# Minibinder variants against Gp9

The target is Gp9.

Target sequence: MIIENKGDYVRFLGKVRLVPGTNNIDNEHAEELEQALKHPLNIHLIESDELKVPDNFHQDSSLNDFNATKAALLVKDTFDLGALNEFLAEETTNGNRKTVIDAINKQIESISNPPQEERYVPEEDFGK

Starting binder sequence: SSRAMRRLAREAERIAEEFIRAVEEGGPREVRRARRRALRGVKRFLERNPDADEILREIIMEGLIDEITFNIVIKFLHEYIASQ

The two are predicted to dock like this:
Amino acid sequence: MIIENKGDYVRFLGKVRLVPGTNNIDNEHAEELEQALKHPLNIHLIESDELKVPDNFHQDSSLNDFNATKAALLVKDTFDLGALNEFLAEETTNGNRKTVIDAINKQIESISNPPQEERYVPEEDFGK
Amino acid sequence: SSRAMRRLAREAERIAEEFIRAVEEGGPREVRRARRRALRGVKRFLERNPDADEILREIIMEGLIDEITFNIVIKFLHEYIASQ
Repeated sequence: MIIENKGDYVRFLGKVRLVPGTNNIDNEHAEELEQALKHPLNIHLIESDELKVPDNFHQDSSLNDFNATKAALLVKDTFDLGALNEFLAEETTNGNRKTVIDAINKQIESISNPPQEERYVPEEDFGK
Repeated sequence: SSRAMRRLAREAERIAEEFIRAVEEGGPREVRRARRRALRGVKRFLERNPDADEILREIIMEGLIDEITFNIVIKFLHEYIASQ
């Protein structure tokens, strides 16, 4: 299922870890996510547009539930290579939309060969 | 150390406690007051721990705080950082 974390930091819904941007969450977590979203503080995140979740966690929602334009925007906001590889496999198998596949491959390349932003080279900052 | 992580976990819980209570039981004025206090709390937490984001991730992964506490503290930490 597709869950969007609009913040610049990791969040949790129950035990489900949400990285910044688009997350592809296994449907086995549906009940845990439903229970977590009953908490007033988590409801606030939905109402303030800090999280975006599917209307029904028990339906097998995927990238194919979105038109090609929206799907490409979700992909561009995906920074987890694992999620991008899952999107590529799902799209190749189900929708096989060339524009979406091209967006996924472009995003994978962008993350693997980022623009020159040496400020975010993590090895120097975390070597201790 | 495990003891150091438990101390930091209790500090994170103290930062979030009043805000949680204000959202669950209080009105808008109580929420605004609790927000200001939480922001002062994360300021002190960051001053003592420059790697606060990573520490908070470790604390929740070790099960020393719950997800509600983590979400509150991490939110206010990043709001404070963005305001600087």

All structures and binding outcomes here are a model's predictions, and none comes from an experiment.

## Step 1: I74M

Binder Ile74, in helix 4, rests against the target's Tyr9 and is changed to methionine. By the model, this variant is more likely to bind than the starting design, and it becomes the running best.

Met74 keeps the Tyr9 contact, and binder Arg57 now touches target Val10. A longer, more flexible nonpolar side chain may fit the aromatic ring more comfortably.

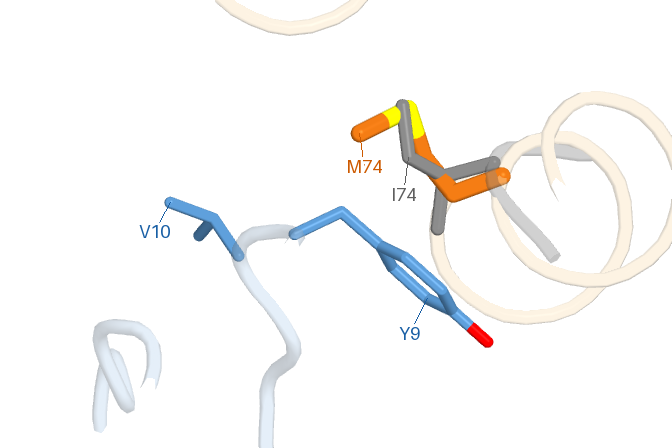
I74M beside target Tyr9 and Val10, with the old side chain in gray, the new one in orange and target residues in blue. Throughout, dashed lines are the polar contacts of just the one model drawn; some don't hold up in repeat predictions, and the text doesn't count them.

## Step 2: E25K

This edit reverses the charge of binder Glu25, a helix 1 residue with no consistent target contact. The predicted likelihood of binding stays about the same, and the running best keeps glutamate.

Lys25 finds no lasting partner either, which probably explains why its charge matters so little.

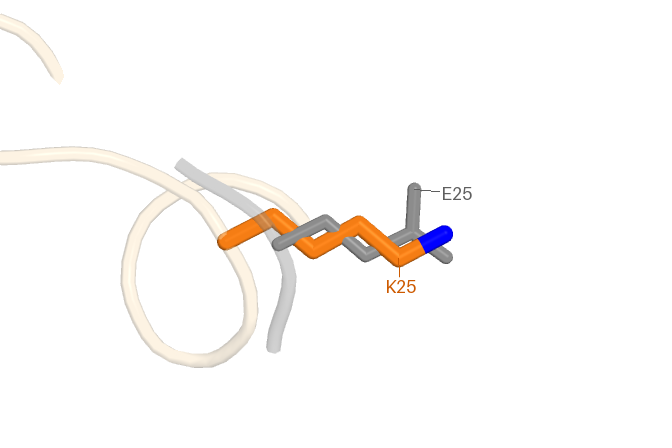
E25K on the binder, with no target residue near enough to draw.

## Step 3: R57E

In helix 3, binder Arg57 touches target Val10 and lies near the like charge of target Arg17. With glutamate in its place, the model rates the design more likely to bind, so R57E is carried forward.

Glu57 stays against Val10 and forms a salt bridge with Arg17. Turning repulsion into attraction seems to outweigh the losses elsewhere: binder Phe19 and Val23 leave target Leu41, and binder Glu67 loses a salt bridge to target Lys15.

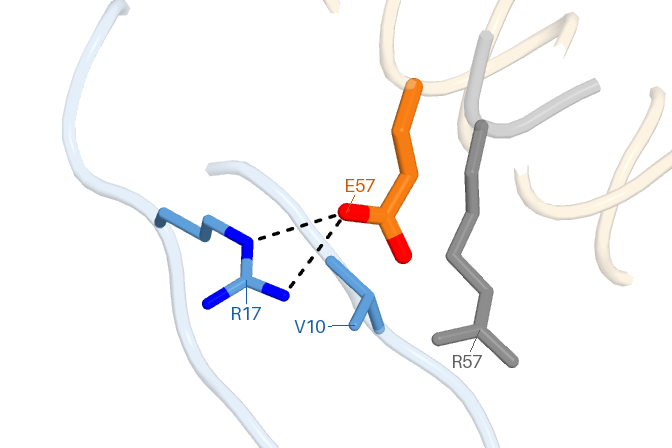
R57E with target Val10 and Arg17.

## Step 4: F19Y

Binder Phe19, in helix 1, has no stable target contact in the running best, and tyrosine adds a hydroxyl to its ring. Binding becomes more likely in the model, and the edit is kept.

Tyr19 does not engage the target either, but binder Ile20 now meets target Leu41, and binder Asn71 meets target Arg11. The effect may be indirect, through how the helices sit, since no contact at position 19 explains it.

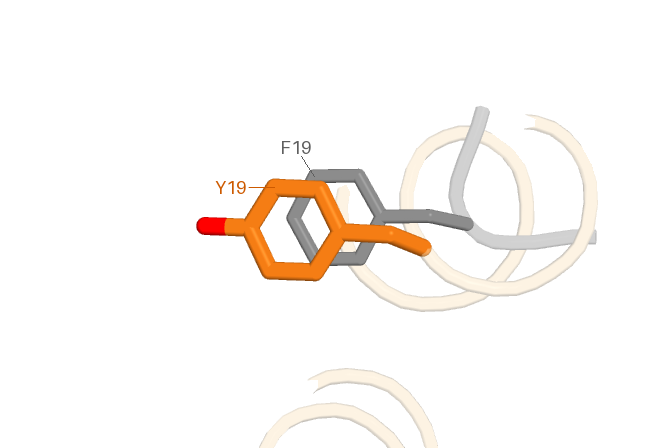
F19Y on the binder, with no target residue within drawing range.

## Step 5: F70Y

The same substitution is made at binder Phe70, in helix 4, whose ring lies against target Val10 and Phe12. The model finds this variant less likely to bind than the running best, and phenylalanine stays.

Tyr70 keeps both contacts, reaches target Arg11 and hydrogen-bonds to the Val10 backbone, while binder Asn71 loses its contact with Arg11. The new bond may not repay the cost of taking a hydroxyl out of water and disturbing a neighbor.

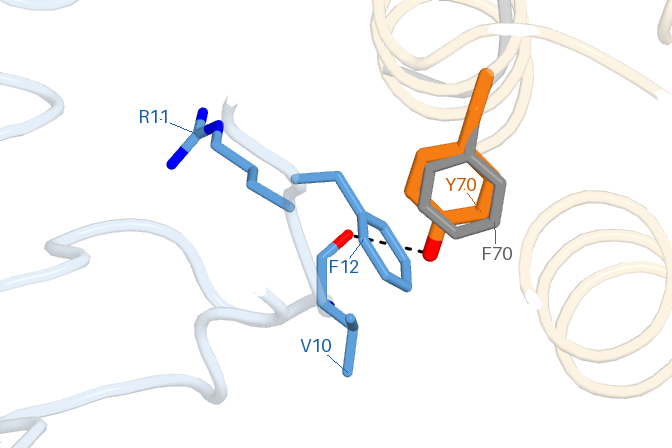
F70Y with target Val10, Arg11 and Phe12.

## Step 6: N71D

Binder Asn71, in helix 4, touches target Arg11 and hydrogen-bonds to the backbone of target Phe12. Changing it to the similarly shaped aspartate makes the design far less likely to bind, by the model, and the edit is dropped.

Asp71 retains both interactions. However, binder Ile20 leaves target Leu41, and binder Glu67 loses its hydrogen bonds to the target's Gly14 backbone and Asn42. A negative charge is plausibly hard to accommodate here, against the target backbone and one helical turn from Glu67.

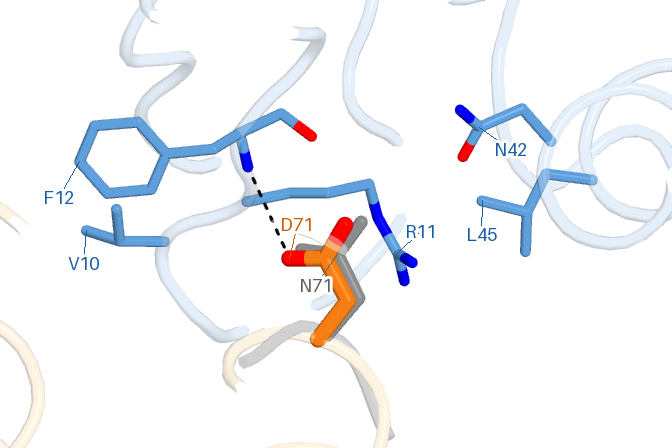
N71D among target Val10, Arg11, Phe12, Asn42 and Leu45.

## Step 7: E24D

Binder Glu24, in helix 1, only grazes target His39 and Leu41, and is shortened to aspartate. The model sees about the same chance of binding, so the running best is unchanged.

Asp24 has no regular contact with the target. The marginal contacts of glutamate apparently contribute little in this design.

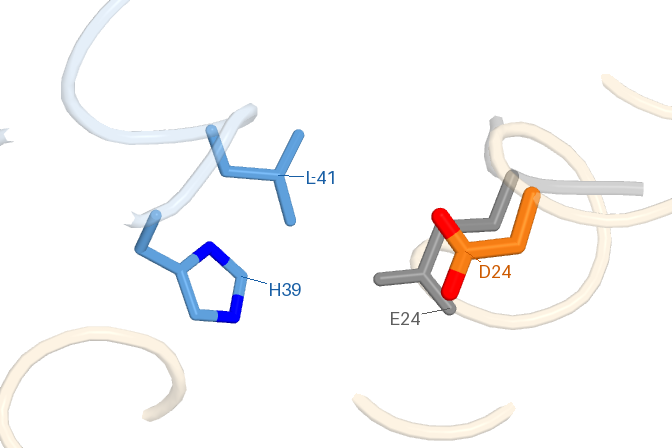
E24D with target His39 and Leu41.

## Step 8: I68L

Leucine replaces its isomer at binder Ile68, which sits in helix 4 against target His39 and Leu41. The result is less likely to bind according to the model, and isoleucine is retained.

Leu68 touches the same two residues. Binder Glu24 also gains a hydrogen bond to His39, and binder Ile72 gains contact with Leu41. These contacts do not explain the decline, though the branching of isoleucine may fit the site better.

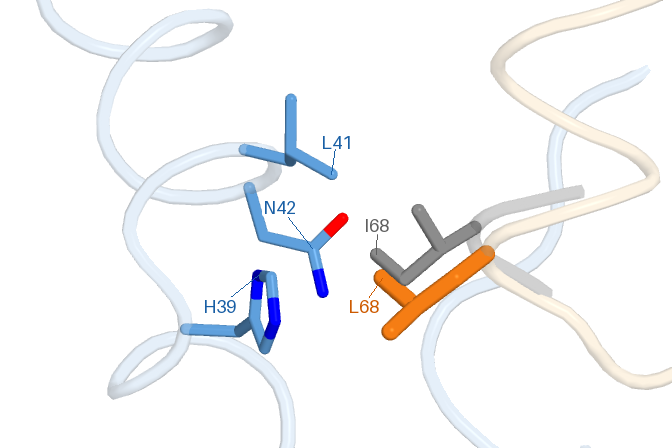
I68L with target His39, Leu41 and Asn42.

## Step 9: M74Q

Binder Met74, the helix 4 residue on target Tyr9, becomes glutamine, which is similar in length but polar. The modelled likelihood of binding falls sharply, and methionine stays.

Gln74 still reaches Tyr9, while binder Glu67 loses its hydrogen bond to the target's Gly14 backbone. Isoleucine, methionine and glutamine all touch this ring, so their ranking suggests that the site favors length combined with nonpolar character.

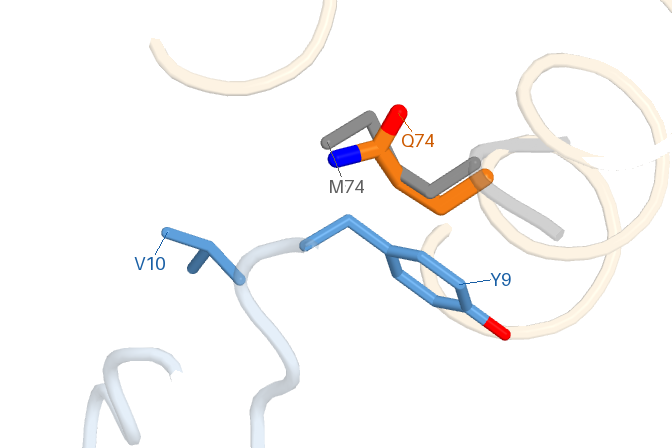
M74Q with target Tyr9 and Val10.

## Step 10: I72T

Binder Ile72, in helix 4, makes only glancing contact with target Leu41 and is changed to the smaller, more polar threonine. The model judges the variant more likely to bind, and it becomes the running best.

Thr72 likewise just brushes Leu41. Binder Glu24 now lies against target His39 and hydrogen-bonds to it, while binder Ile68 loses contact with Leu41. A smaller residue may let the helices settle differently. The His39 bond is unlikely to be the whole reason, because it also appears with I68L.

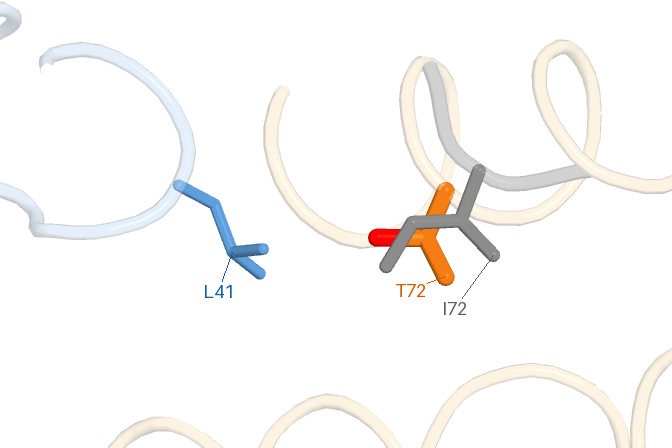
I72T with target Leu41.

## Step 11: E67W

Binder Glu67, in helix 4, lies along target Phe12, Leu13 and Gly14, and hydrogen-bonds to the Gly14 backbone and to target Asn42. Tryptophan here leaves the design less likely to bind in the model and is not adopted.

Trp67 touches target Phe12, Gly14, Ala36 and Asn42 but makes neither hydrogen bond. Binder Val23 picks up target Pro40, and binder Asn71 shifts its packing from target Arg11 to Phe12. The large ring probably cannot make up for the lost polar interactions.

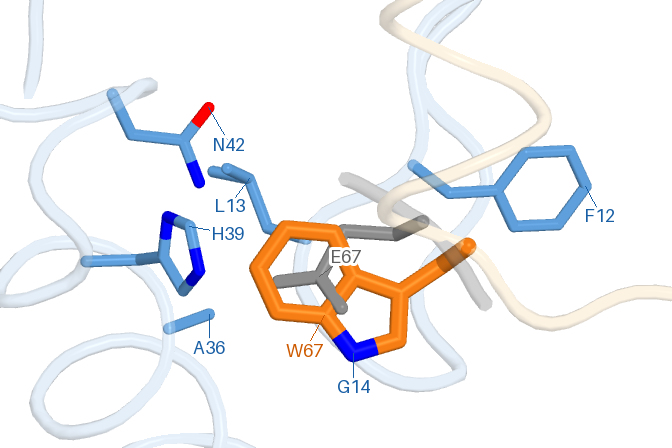
E67W among target Phe12, Leu13, Gly14, Ala36, His39 and Asn42.

## Step 12: F70V

Valine takes the place of binder Phe70, removing the ring that contacts target Val10 and Phe12. By the model, binding is now much less likely, and the running best keeps Phe70.

Val70 touches Phe12 but no longer reaches Val10. This patch appears to need a side chain large enough to span both, and valine's modest helix propensity may add to the cost.

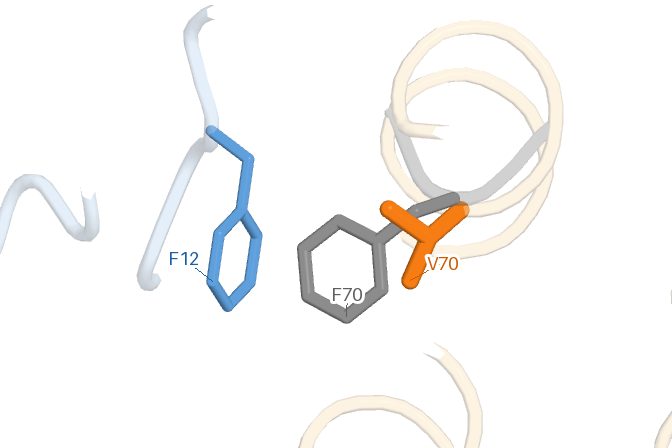
F70V with target Phe12, the old binder overlaid on the new pose.

## Step 13: E67Y

Binder Glu67, with its contacts along target Phe12 to Gly14 and its hydrogen bonds to target Gly14 and Asn42, is changed to tyrosine. The prediction is a design less likely to bind, so glutamate remains.

Tyr67 covers the same stretch of Phe12, Leu13 and Gly14, but both hydrogen bonds are gone. Together with E67W, this suggests that the position depends on polar interactions as well as surface coverage.

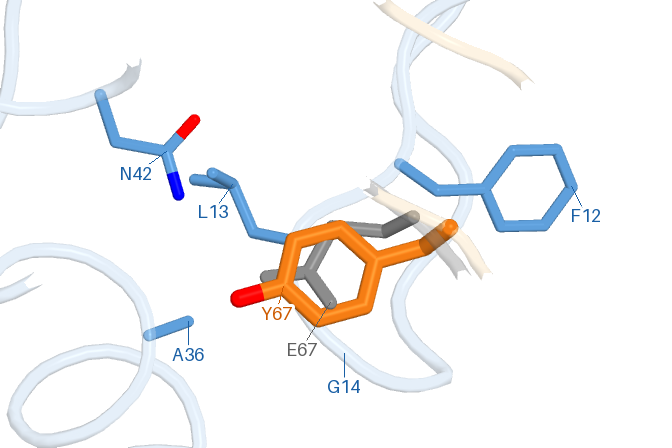
E67Y among target Phe12, Leu13, Gly14, Ala36 and Asn42.

## Step 14: M61V

Binder Met61, in helix 3, leans on target Phe12 and is replaced by the shorter valine. The variant is about as likely to bind as the running best, by the model, and is not carried forward.

Val61 makes no persistent target contact. Methionine's contribution seems dispensable, perhaps because other binder residues, including Phe70, also cover Phe12.

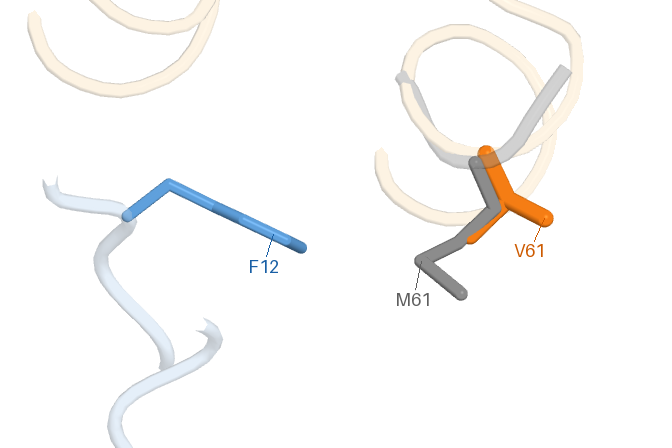
M61V with target Phe12.

## Step 15: E57K

Lysine replaces binder Glu57, which touches target Val10 and pairs with target Arg17. The computed chance of binding goes down, and Glu57 is kept.

Lys57 holds on to Val10, but the salt bridge disappears. Binder Met61 also leaves target Phe12, and binder Glu67 loses its contact with target Leu13 and its bond to the target's Gly14 backbone. A positive charge near Arg17 is the likely cause, consistent with step 3.

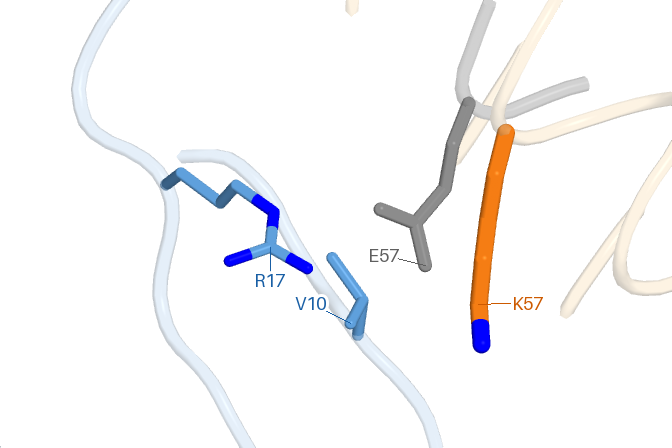
E57K with target Val10 and Arg17.

## Step 16: I68N

Binder Ile68, which contacts target His39 in the running best, becomes the polar asparagine. The model considers this design less likely to bind, and the edit is set aside.

Asn68 hydrogen-bonds to His39 and touches both it and target Leu41, while binder Val23 gains target Pro40. Next door, binder Glu67 loses its contact with target Leu13 and its bond to target Asn42. Since leucine also fares worse here, the preference may be for isoleucine's particular shape more than for hydrophobicity alone.

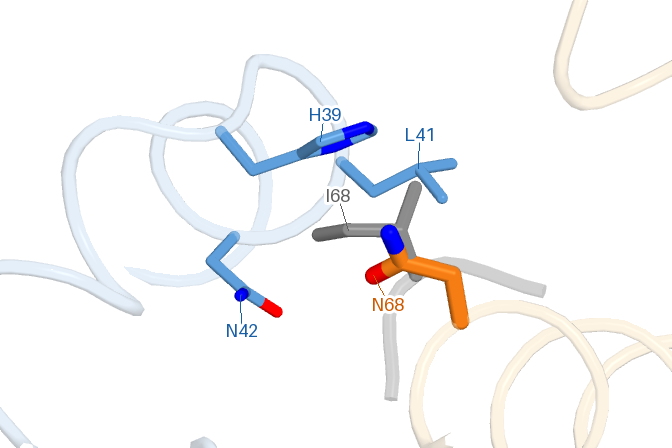
I68N with target His39, Leu41 and Asn42.

## Step 17: F70Y

Binder Phe70, still against target Val10 and Phe12, is again changed to tyrosine, now in a design carrying I72T. The predicted likelihood of binding is essentially unchanged, and the running best stays as it is.

As in step 5, Tyr70 keeps both contacts, bonds to the Val10 backbone and touches target Arg11, which binder Asn71 lets go. The contacts therefore do not explain why the two outcomes differ. In neither setting does the hydroxyl bring a predicted gain.

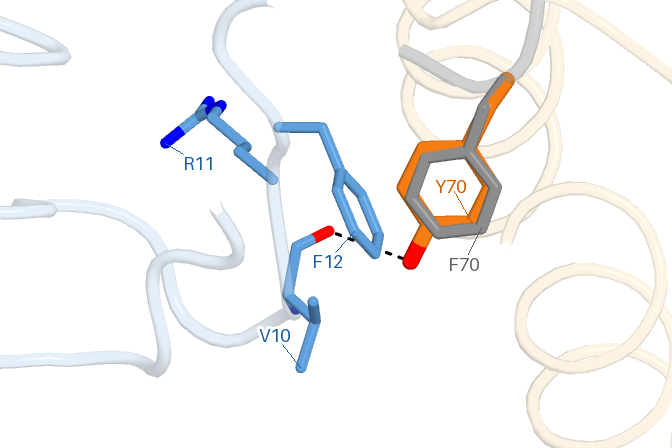
F70Y with target Val10, Arg11 and Phe12.

## Step 18: M61E

This edit puts glutamate in place of binder Met61, the helix 3 residue resting on target Phe12. It makes no appreciable difference to the modelled chance of binding, and methionine stays.

Glu61 gives up Phe12 and only skims target Arg17, without forming a salt bridge. As with valine, the result suggests that position 61 is peripheral.

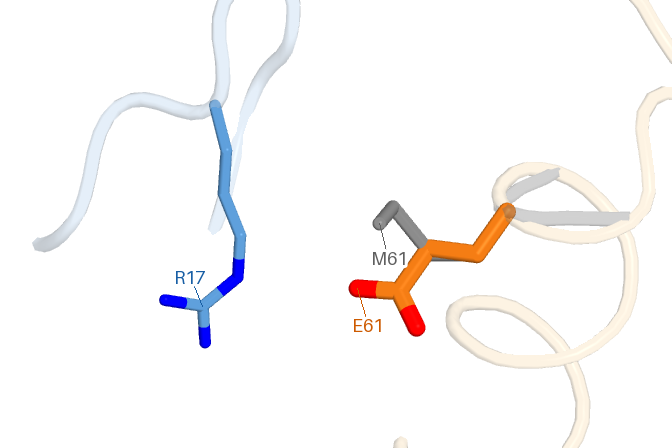
M61E with target Arg17, the old binder superimposed on the new pose.

## Step 19: E57R

Binder Glu57, in contact with target Val10 and salt-bridged to target Arg17, returns to the arginine of the starting design. The model rates this variant far less likely to bind, so glutamate is retained.

Arg57 touches Val10 and hydrogen-bonds to the backbone of target Asp125, but the salt bridge is lost. Binder Glu67 also loses its contact with target Leu13 and its bonds to target Gly14 and Asn42. Both positive residues fare worse than glutamate, which points to charge pairing with Arg17 as the main factor.

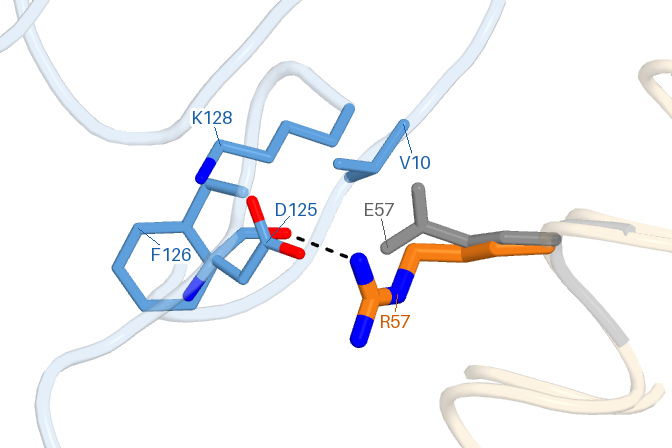
E57R with target Val10, Asp125, Phe126 and Lys128, the old binder overlaid on the new pose.

## Overall best: F19Y+R57E+I72T+I74M

The best design of the series is the running best from step 10. By the model, it is far more likely to bind than the starting design, and its interface is predicted with confidence.

Final binder sequence: SSRAMRRLAREAERIAEEYIRAVEEGGPREVRRARRRALRGVKRFLERNPDADEILEEIIMEGLIDEITFNTVMKFLHEYIASQ

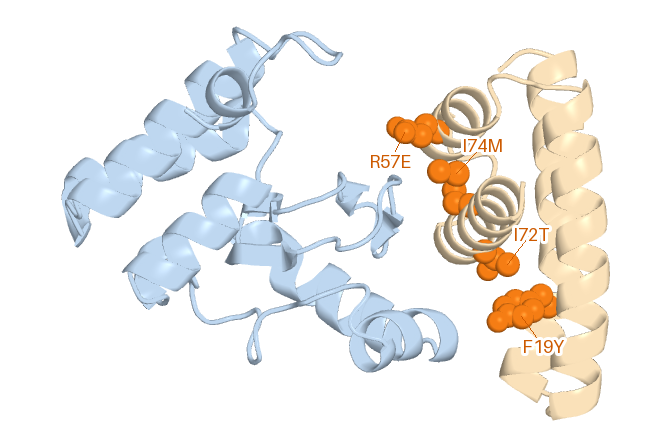
The whole final complex, with the target in pale blue, the binder in pale orange and the side chains that differ from the start as orange spheres.

## What Gp9 wants from a binder

The predictions favor an interface carried mainly by binder helix 4. Position 70 needs a large aromatic side chain across target Val10 and Phe12, with phenylalanine at least as good as tyrosine. Position 74 does best with the long, nonpolar methionine on target Tyr9, which binder His78 also touches. Position 68 prefers isoleucine against target His39.

The favored polar residues on the binder are glutamate at 67, bonding to the target's Gly14 backbone and Asn42, and neutral asparagine at 71, bonding to the target's Phe12 backbone. In helix 3, position 57 calls for a negative charge opposite target Arg17.

Around this core, binder Ile60 covers target Phe12, binder Ile20 and Val23 meet target Leu41, and binder Glu24 bonds to target His39. Binder Tyr19 and Thr72 are favored too, apparently indirectly, while positions 25 and 61 tolerate the substitutions tried.

The predictions argue against a positive charge at binder position 57, aromatic rings at 67, leucine or asparagine at 68, a small side chain at 70, an acid at 71 and a polar amide at 74. An extra hydrogen bond or contact does not by itself make predicted binding more likely.